Minibinder variants against DinB

The target is damage-inducible protein DinB from Paenibacillaceae.

Target sequence: MTEIVMDMYHFHVWANRTILKRLKEIPREVYTQELTSVFPSVSKVMPHIYITDLCWYRILSGENMSDAMEHAHGLKEQIEALELEELEVKFSELAESYKALLGQLKHLDQTIVVDNPYAGIRDTSYSEIILQTVNHATYHRGNITAMLRQMGYPSVMTEYALYWYSK

Starting binder sequence: SEAEEALYRELEVQLRQVMRIPFKNRYGGWSDEQIEALIDYYINNKDDQLALMEFLEIFLYFFFPDAETFIRLLKKR

Predicted complex (target, then binder):
């Protein structure tokens, strides 16, 4: 269980790097193009993933959820304004911090109290938070793939089973 | 456009699902029917819906990031 959750996080880092590499290959005009889609443009999606990862990182670090949400959301415009190369650096820095934090956790089934100001209080394990981080980004990388296809650009595959054979 | 109307309707379904969360938390004593009626009220009252979505901006950013697209489409109507 612990090894699988950790492997899923490593997959998450690989998958985000893979999609960012693809995004650097498409014309910049396509990256910022306004769409009738689930996000207004592709350029909104990876910043959203970064901000959400940061929020869960801060919660894992012991910050209450309300403060973590406000802090991470407060960076929205800054992160959305970054060039892809700068955003890639931000993802790498966060991944190193998140991995360092994970290395300090002894029992991933241990719970903390997560007080969601909108949904209420829940005892939530470290494993659940890590898997939420991974699952959330997986969902939105699917959005990126669909949006690129709408604009005529091929997708890149970031599926977990593919990761097993891509190491 | 027809594509925009289809997307709006799809996002509306998703918004209904998401909005149950804060409403049930806030109004824990209400029946499911009362919660759905409250959701229906906001769906049918554009200005109140926009005000509510602004109030819940942080919640929606994390749990319904499609809200930005939905708001843009709603304003066109």
């Amino acid at each position: 269980m612990t090894e699988i959750v950790m492997d899923m996080y490593h997959f998450h880092v690989w998958a985000n790097r893979t999609i960012l590499k693809r995004l650097k290959e498409i014309p910049r005009e396509v990256y910022t193009q306004e769409l009738t889609s689930v996000f207004p443009s592709v350029s909104k999606v990876m910043p959203h993933i970064y901000i959400t990862d940061l929020c869960w990182y801060r919660i894992l670090s012991g910050e209450n959820m309300s403060d973590a949400m406000e802090h991470a959301h407060g960076l929205k415009e800054q992160i959305e304004a970054l060039e892809l190369e700068e955003l890639e650096v931000k993802f790498s820095e966060l991944a190193e911090s998140y991995k360092a934090l994970l290395g300090q956790l002894k029992h991933l089934d241990q719970t903390i109290v997560v007080d969601n100001p909108y949904a209420g209080i829940r005892d939530t394990s470290y494993s659940e938070i890590i898997l939420q981080t991974v699952n959330h980004a997986t969902y939105h990388r699917g959005n990126i793939t669909a949006m690129l296809r709408q604009m005529g650009y091929p997708s890149v595959m970031t599926e977990y089973a593919l990761y097993w054979y891509s190491k | 456009s027809e594509a925009e109307e289809a997307l709006y309707r799809e996002l509306e379904v998703q918004l209904r699902q998401v909005m149950r969360i804060p409403f049930k938390n806030r109004y824990g004593g209400w029946s499911d029917e009362q919660i759905e009626a409250l959701i229906d009220y906001y769906i049918n009252n554009k200005d109140d819906q926009l005000a509510l979505m602004e109030f819940l901006e942080i919640f929606l950013y994390f749990f319904f990031p499609d809200a930005e697209t939905f708001i843009r489409l709603l304003k066109k109507r």

All structures and binding outcomes here are computed predictions, and none has been measured.

Trial 1. The edit is glutamate 4 to proline in the binder's first helix, where Glu4 only grazes target Thr36. The variant ranks far worse than the starting design, which remains the incumbent. No reliable bound arrangement emerges. With so little contact to lose, the likely cause is structural: proline lacks a backbone amide hydrogen and can disrupt a helix.

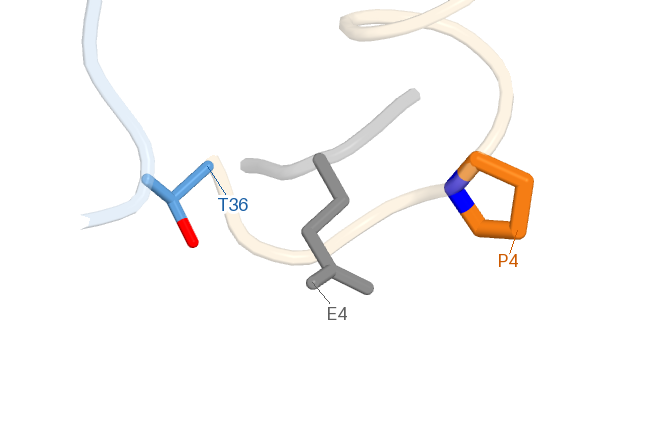
Glutamate 4 to proline, overlaid on the earlier pose near target Thr36, with the old side chain gray, the new one orange and the target blue. The close-ups each come from a single predicted structure, whose polar contacts are dashed; the description keeps to bonds found in a majority of the models.

Trial 2. In helix 3, the edit is phenylalanine 63 to tyrosine. Phe63 lightly contacts target Met65, Met69 and Asn116. The edit is predicted to be neutral and is not kept. Tyr63 forms a hydrogen bond with target Asn116, which may only repay the cost of taking the hydroxyl out of water.

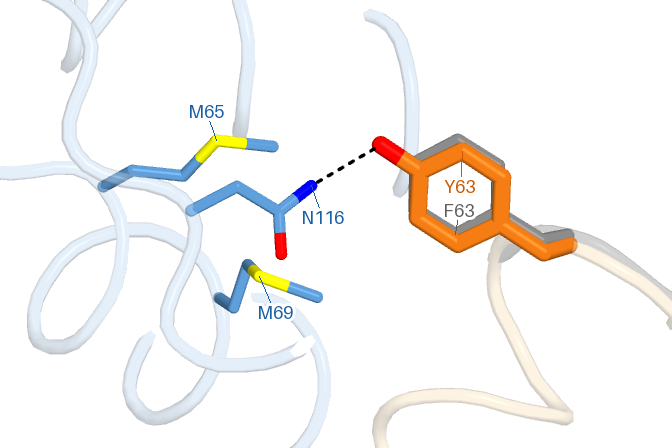
Phenylalanine 63 to tyrosine, with target Met65, Met69 and Asn116.

Trial 3. Isoleucine 58 to threonine alters a helix 3 residue that lies against target Met69, Glu70 and His73. The modelled interaction gets weaker, so Ile58 stays. The binder adopts a different pose, with Thr58 against target Cys55. A smaller, more polar side chain probably cannot hold the original patch as isoleucine does.

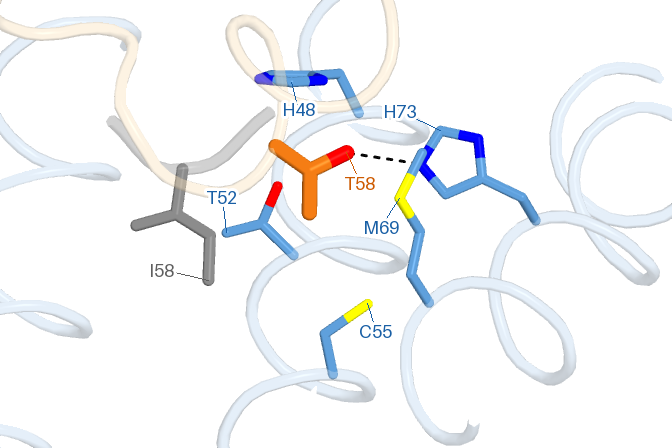
Isoleucine 58 to threonine, with the old binder overlaid on the new pose near target Cys55, Met69 and His73.

Trial 4. The edit is phenylalanine 59 to tyrosine, at a helix 3 position resting on target Tyr118. The variant ranks about level with the incumbent and is set aside. Tyr59 keeps that contact and binder Pro22 joins it, while the salt bridge between binder Arg72 and target Glu34 disappears. Either aromatic ring seems to suit the target tyrosine.

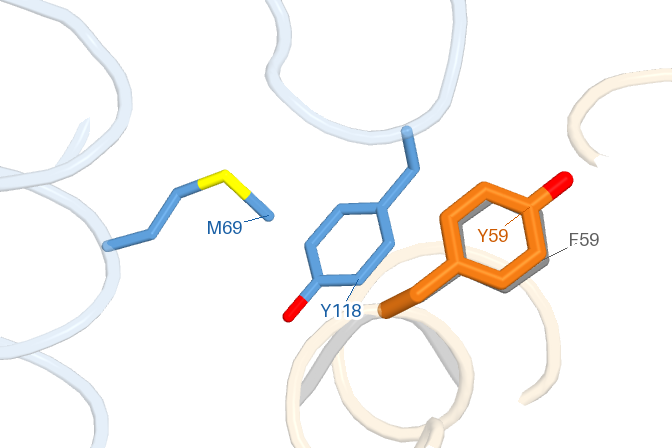
Phenylalanine 59 to tyrosine, beside target Met69 and Tyr118.

Trial 5. In helix 4, the edit is arginine 72 to lysine. Arg72 forms a salt bridge with target Glu34 and a hydrogen bond to the backbone of target Leu35. Predicted binding is essentially unchanged, and the incumbent stands. Lys72, also positively charged, preserves the salt bridge but loses the hydrogen bond, which therefore appears to contribute little.

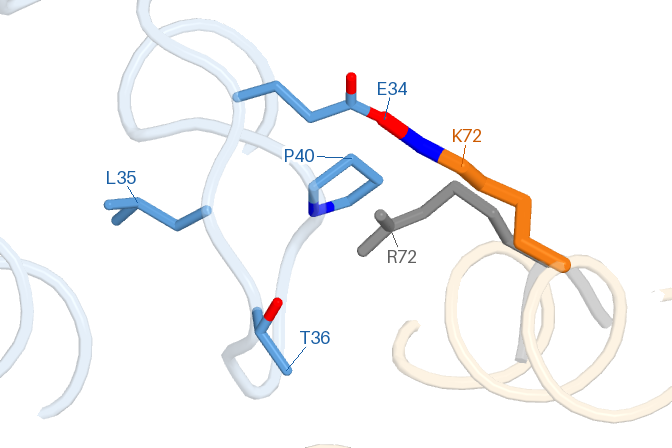
Arginine 72 to lysine, with target Glu34, Leu35, Thr36 and Pro40.

Trial 6. Lysine 24 to arginine is paired with arginine 72 to asparagine. Lys24, in helix 1, has no persistent target contact, whereas Arg72 engages target Glu34 and Leu35. Together the edits are predicted to be neutral, and neither is kept. Neither new residue holds on to the target. Unless the edits offset each other, even the salt bridge looks dispensable, perhaps because water competes well for these charges.

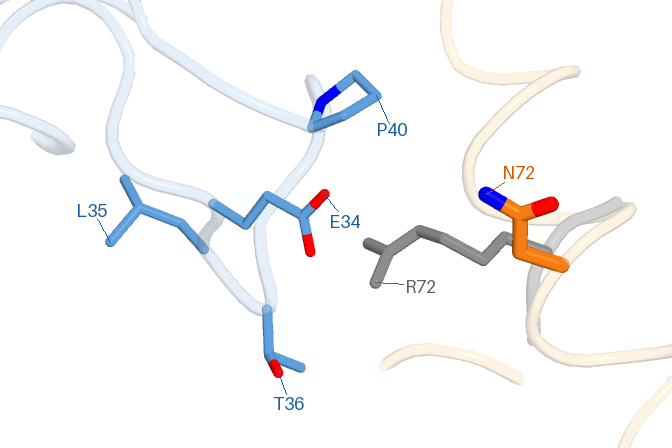
Arginine 72 to asparagine, with target Glu34, Leu35, Thr36 and Pro40.

Trial 7. The edits are isoleucine 21 to valine and phenylalanine 62 to arginine. Ile21, in helix 1, touches target Ala119, and Phe62, in helix 3, nestles among target Ile51, Thr52, Cys55, Met69 and His73. The pair is predicted to impair binding severely and is dropped. The binder can no longer be placed with confidence. Forcing a charge into the largely nonpolar site of Phe62 is the more plausible cause, although neither edit is tested alone.

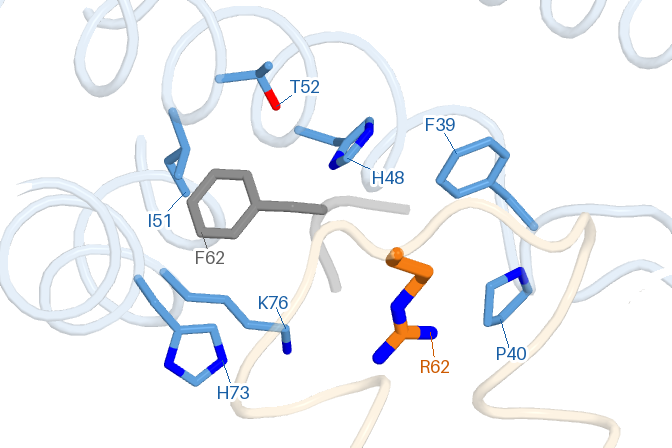
Phenylalanine 62 to arginine, overlaid on the earlier pose near target His48, Ile51, Thr52 and His73.

Trial 8. Helix 4 receives proline 65 to lysine and threonine 69 to isoleucine. Pro65 sits against target Phe39 and His48, and Thr69 hydrogen-bonds to the backbone of target Ser37. This variant ranks worse, leaving the incumbent in place. Lys65 now contacts target Phe39 and His140, and Ile69 contacts target Phe39 and Pro40. Binder Leu7 also loses target Ser37, and binder Arg72 loses its bond to target Leu35. Removing the threonine hydroxyl, the rigid proline ring or both may unsettle the fit along this target loop.

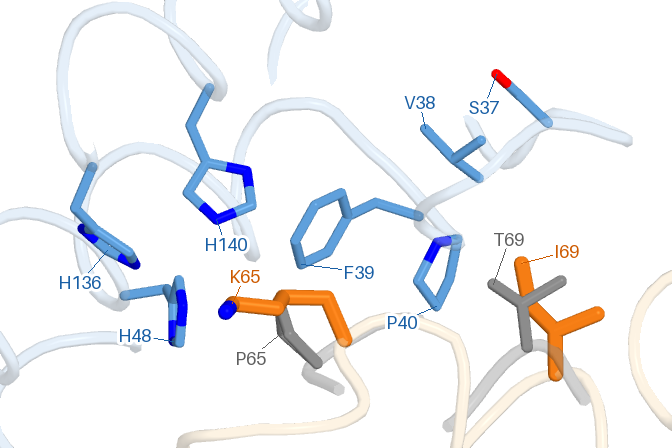
Proline 65 to lysine and threonine 69 to isoleucine, with target Ser37, Phe39, Pro40, His48 and His140.

Trial 9. Leucine 7 to proline comes with arginine 72 to proline. Leu7, in helix 1, leans on target Thr36 and Ser37, while Arg72 bonds to target Glu34 and Leu35. The modelled interaction gets much weaker, and both edits are discarded. There is no dependable pose from which to read contacts. Proline may distort helix 1, helix 4 or both, but the two effects cannot be separated.

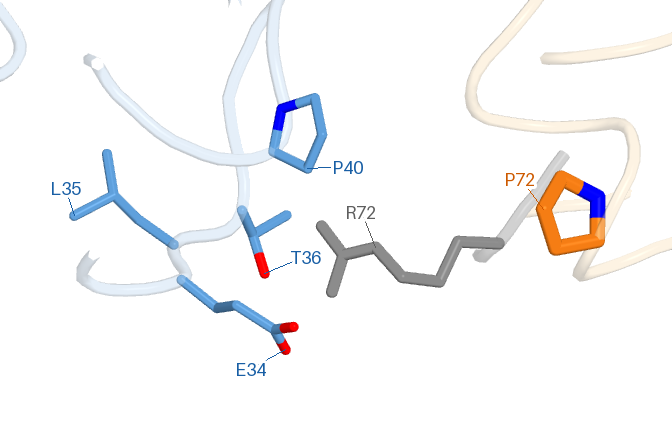
Arginine 72 to proline, with target Glu34, Leu35, Thr36 and Pro40.

Trial 10. The edits are asparagine 25 to histidine and phenylalanine 55 to glutamate. Asn25, in helix 1, contacts target Tyr118 and Ala119 and hydrogen-bonds to the Tyr118 backbone. Phe55, in helix 3, makes no lasting target contact. The pair is predicted to improve binding, and this variant becomes the incumbent. His25 touches the same residues without the hydrogen bond, and Glu55 likewise has no stable partner on the target. The histidine ring may fit the loop better, or glutamate may suit the binder's surface, but the contacts do not settle which edit helps.

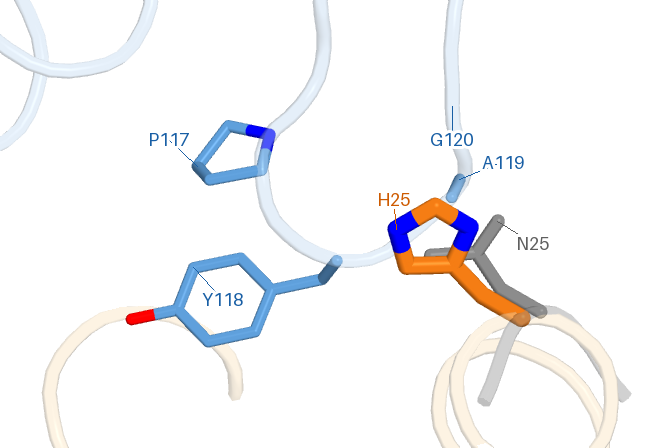
Asparagine 25 to histidine, with target Pro117, Tyr118, Ala119 and Gly120.

Trial 11. Glutamate 4 to arginine reverses the charge of the helix 1 residue that brushes target Thr36. The variant ranks better and takes over as incumbent. Arg4 still only brushes Thr36, while binder Arg72 gains contact with target Pro40. The local contacts do not explain the gain. A more favorable charge balance near the target loop bearing Glu34 is one possibility.

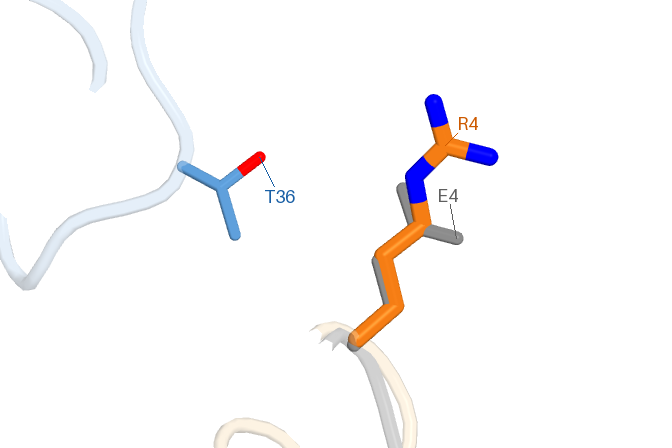
Glutamate 4 to arginine, beside target Thr36.

Trial 12. The edit is aspartate 66 to glutamate in helix 4, where Asp66 rests on target Val38. It is predicted to be beneficial, so Glu66 joins Arg4, His25 and Glu55 in the incumbent. Glu66 has the same charge and the same partner, leaving no clear explanation in the contacts. Its extra methylene may fit the valine better, and glutamate generally favors helices more than aspartate does.

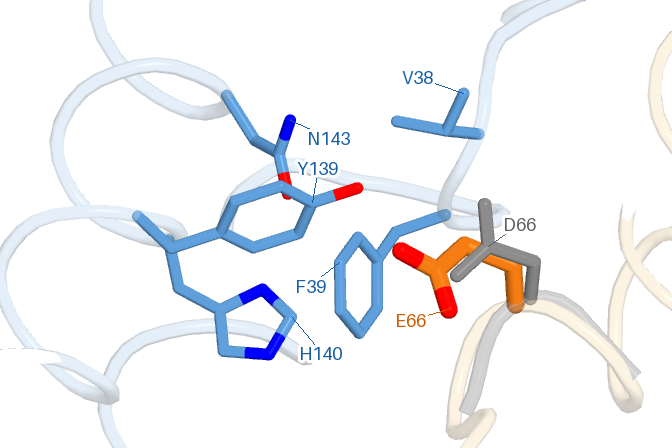
Aspartate 66 to glutamate, with target Val38, Phe39, Tyr139, His140 and Asn143.

Trial 13. Leucine 7 to threonine changes the helix 1 side chain lying on target Thr36 and Ser37. The modelled interaction stays about as strong, and the incumbent keeps Leu7. Thr7 only skims those residues, but binder Leu11 now meets target Val38, which may compensate. This tolerance suggests that the result of trial 9 owes more to proline than to the missing leucine.

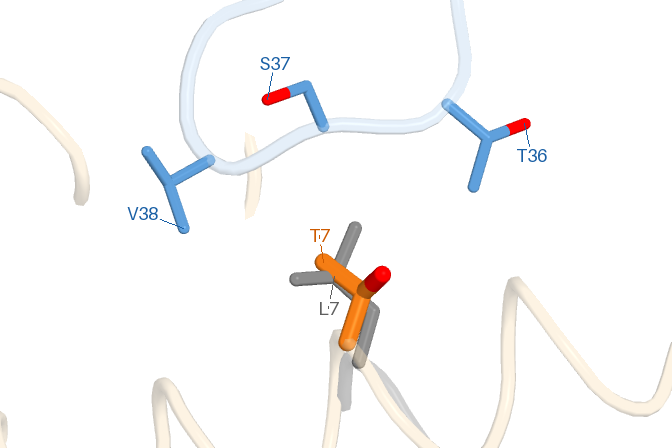
Leucine 7 to threonine, with target Thr36, Ser37 and Val38.

Trial 14. Alanine 3 to leucine is combined with tyrosine 61 to isoleucine. Ala3, in helix 1, hardly reaches target Thr36. Tyr61, in helix 3, spreads across target His48, Ile51, His73 and Lys76, and its backbone hydrogen-bonds to His48. The combination is predicted to be deleterious and is not carried forward. Ile61 retains the backbone bond and contact with His73 and Lys76, but loses the packing against His48 and Ile51. Binder Leu3 settles onto target Thr36, and binder Phe62 gains target Ala72. Loss of the broad aromatic ring probably outweighs these additions, though that edit is not isolated.

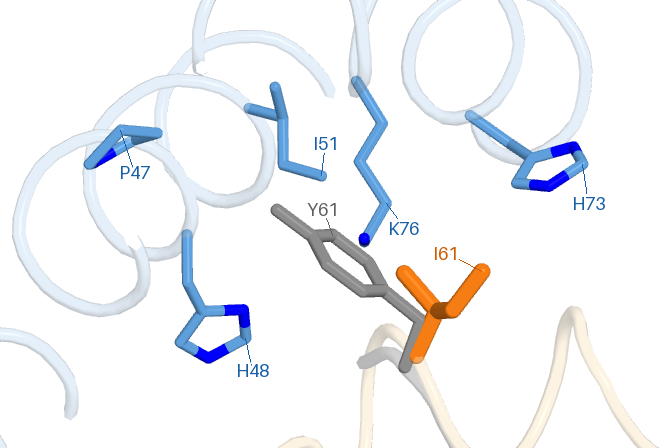
Tyrosine 61 to isoleucine, with target Pro47, His48, Ile51, His73 and Lys76.

Trial 15. The edit is arginine 72 to serine. In the incumbent, Arg72 pairs with target Glu34, touches target Pro40 and lies near the like charge of target Lys44. The variant ranks about the same, so Arg72 remains. Ser72 makes no sustained target contact. Relief of repulsion may offset the losses, but the lysine and asparagine variants also suggest that this side chain matters little.

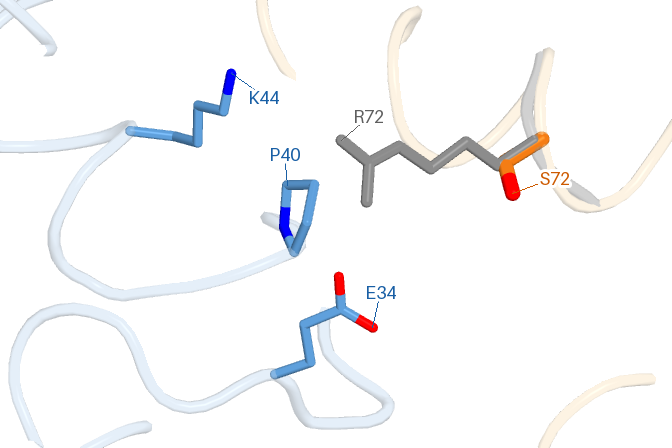
Arginine 72 to serine, with target Glu34, Pro40 and Lys44.

The best design overall is the incumbent from trial 12, which ranks far better than the start and has a confidently predicted interface. It carries glutamate 4 to arginine, asparagine 25 to histidine, phenylalanine 55 to glutamate and aspartate 66 to glutamate.

Final binder sequence: SEAREALYRELEVQLRQVMRIPFKHRYGGWSDEQIEALIDYYINNKDDQLALMEELEIFLYFFFPEAETFIRLLKKR

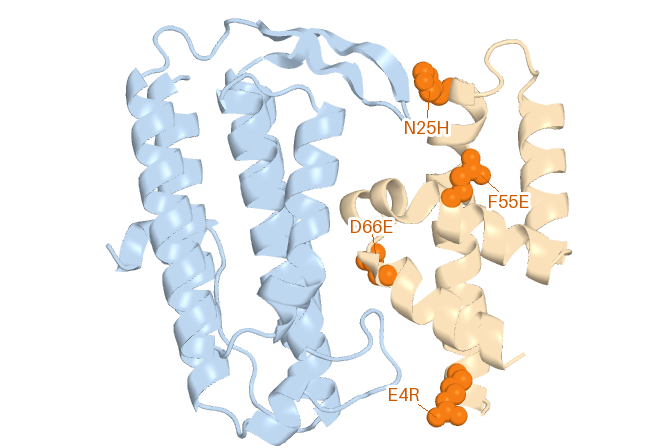
The final complex, with the target pale blue, the binder pale orange and side chains that differ from the start as orange spheres.

Against this target, the predictions favor a nonpolar, aromatic face on binder helix 3. Ile58 covers target Met69 and His73, Phe62 fills the patch around target Ile51, Thr52 and Cys55, and Tyr61 reaches target His48 and Ile51. The evidence for positions 61 and 62 comes from paired edits. At binder position 59, either phenylalanine or tyrosine suits target Tyr118.

Around this core, the predictions favor a close fit to the target's loops. Binder Pro65 and Thr69, tested only together, offer a compact ring to target Phe39 and a hydroxyl to the nearby backbone, and glutamate outranks aspartate at position 66 beside target Val38. Binder Ile21 and His25 meet the loop around target Ala119, with His25 favored jointly with Glu55. Arginine is preferred to glutamate at binder position 4, while position 7 accepts threonine and position 72 accepts several polar side chains.

The predictions argue against new prolines in helices 1 and 4, a small polar residue at position 58 and, less certainly, a charge at 62 or loss of the ring at 61. An added hydrogen bond or salt bridge does not by itself ensure stronger predicted binding.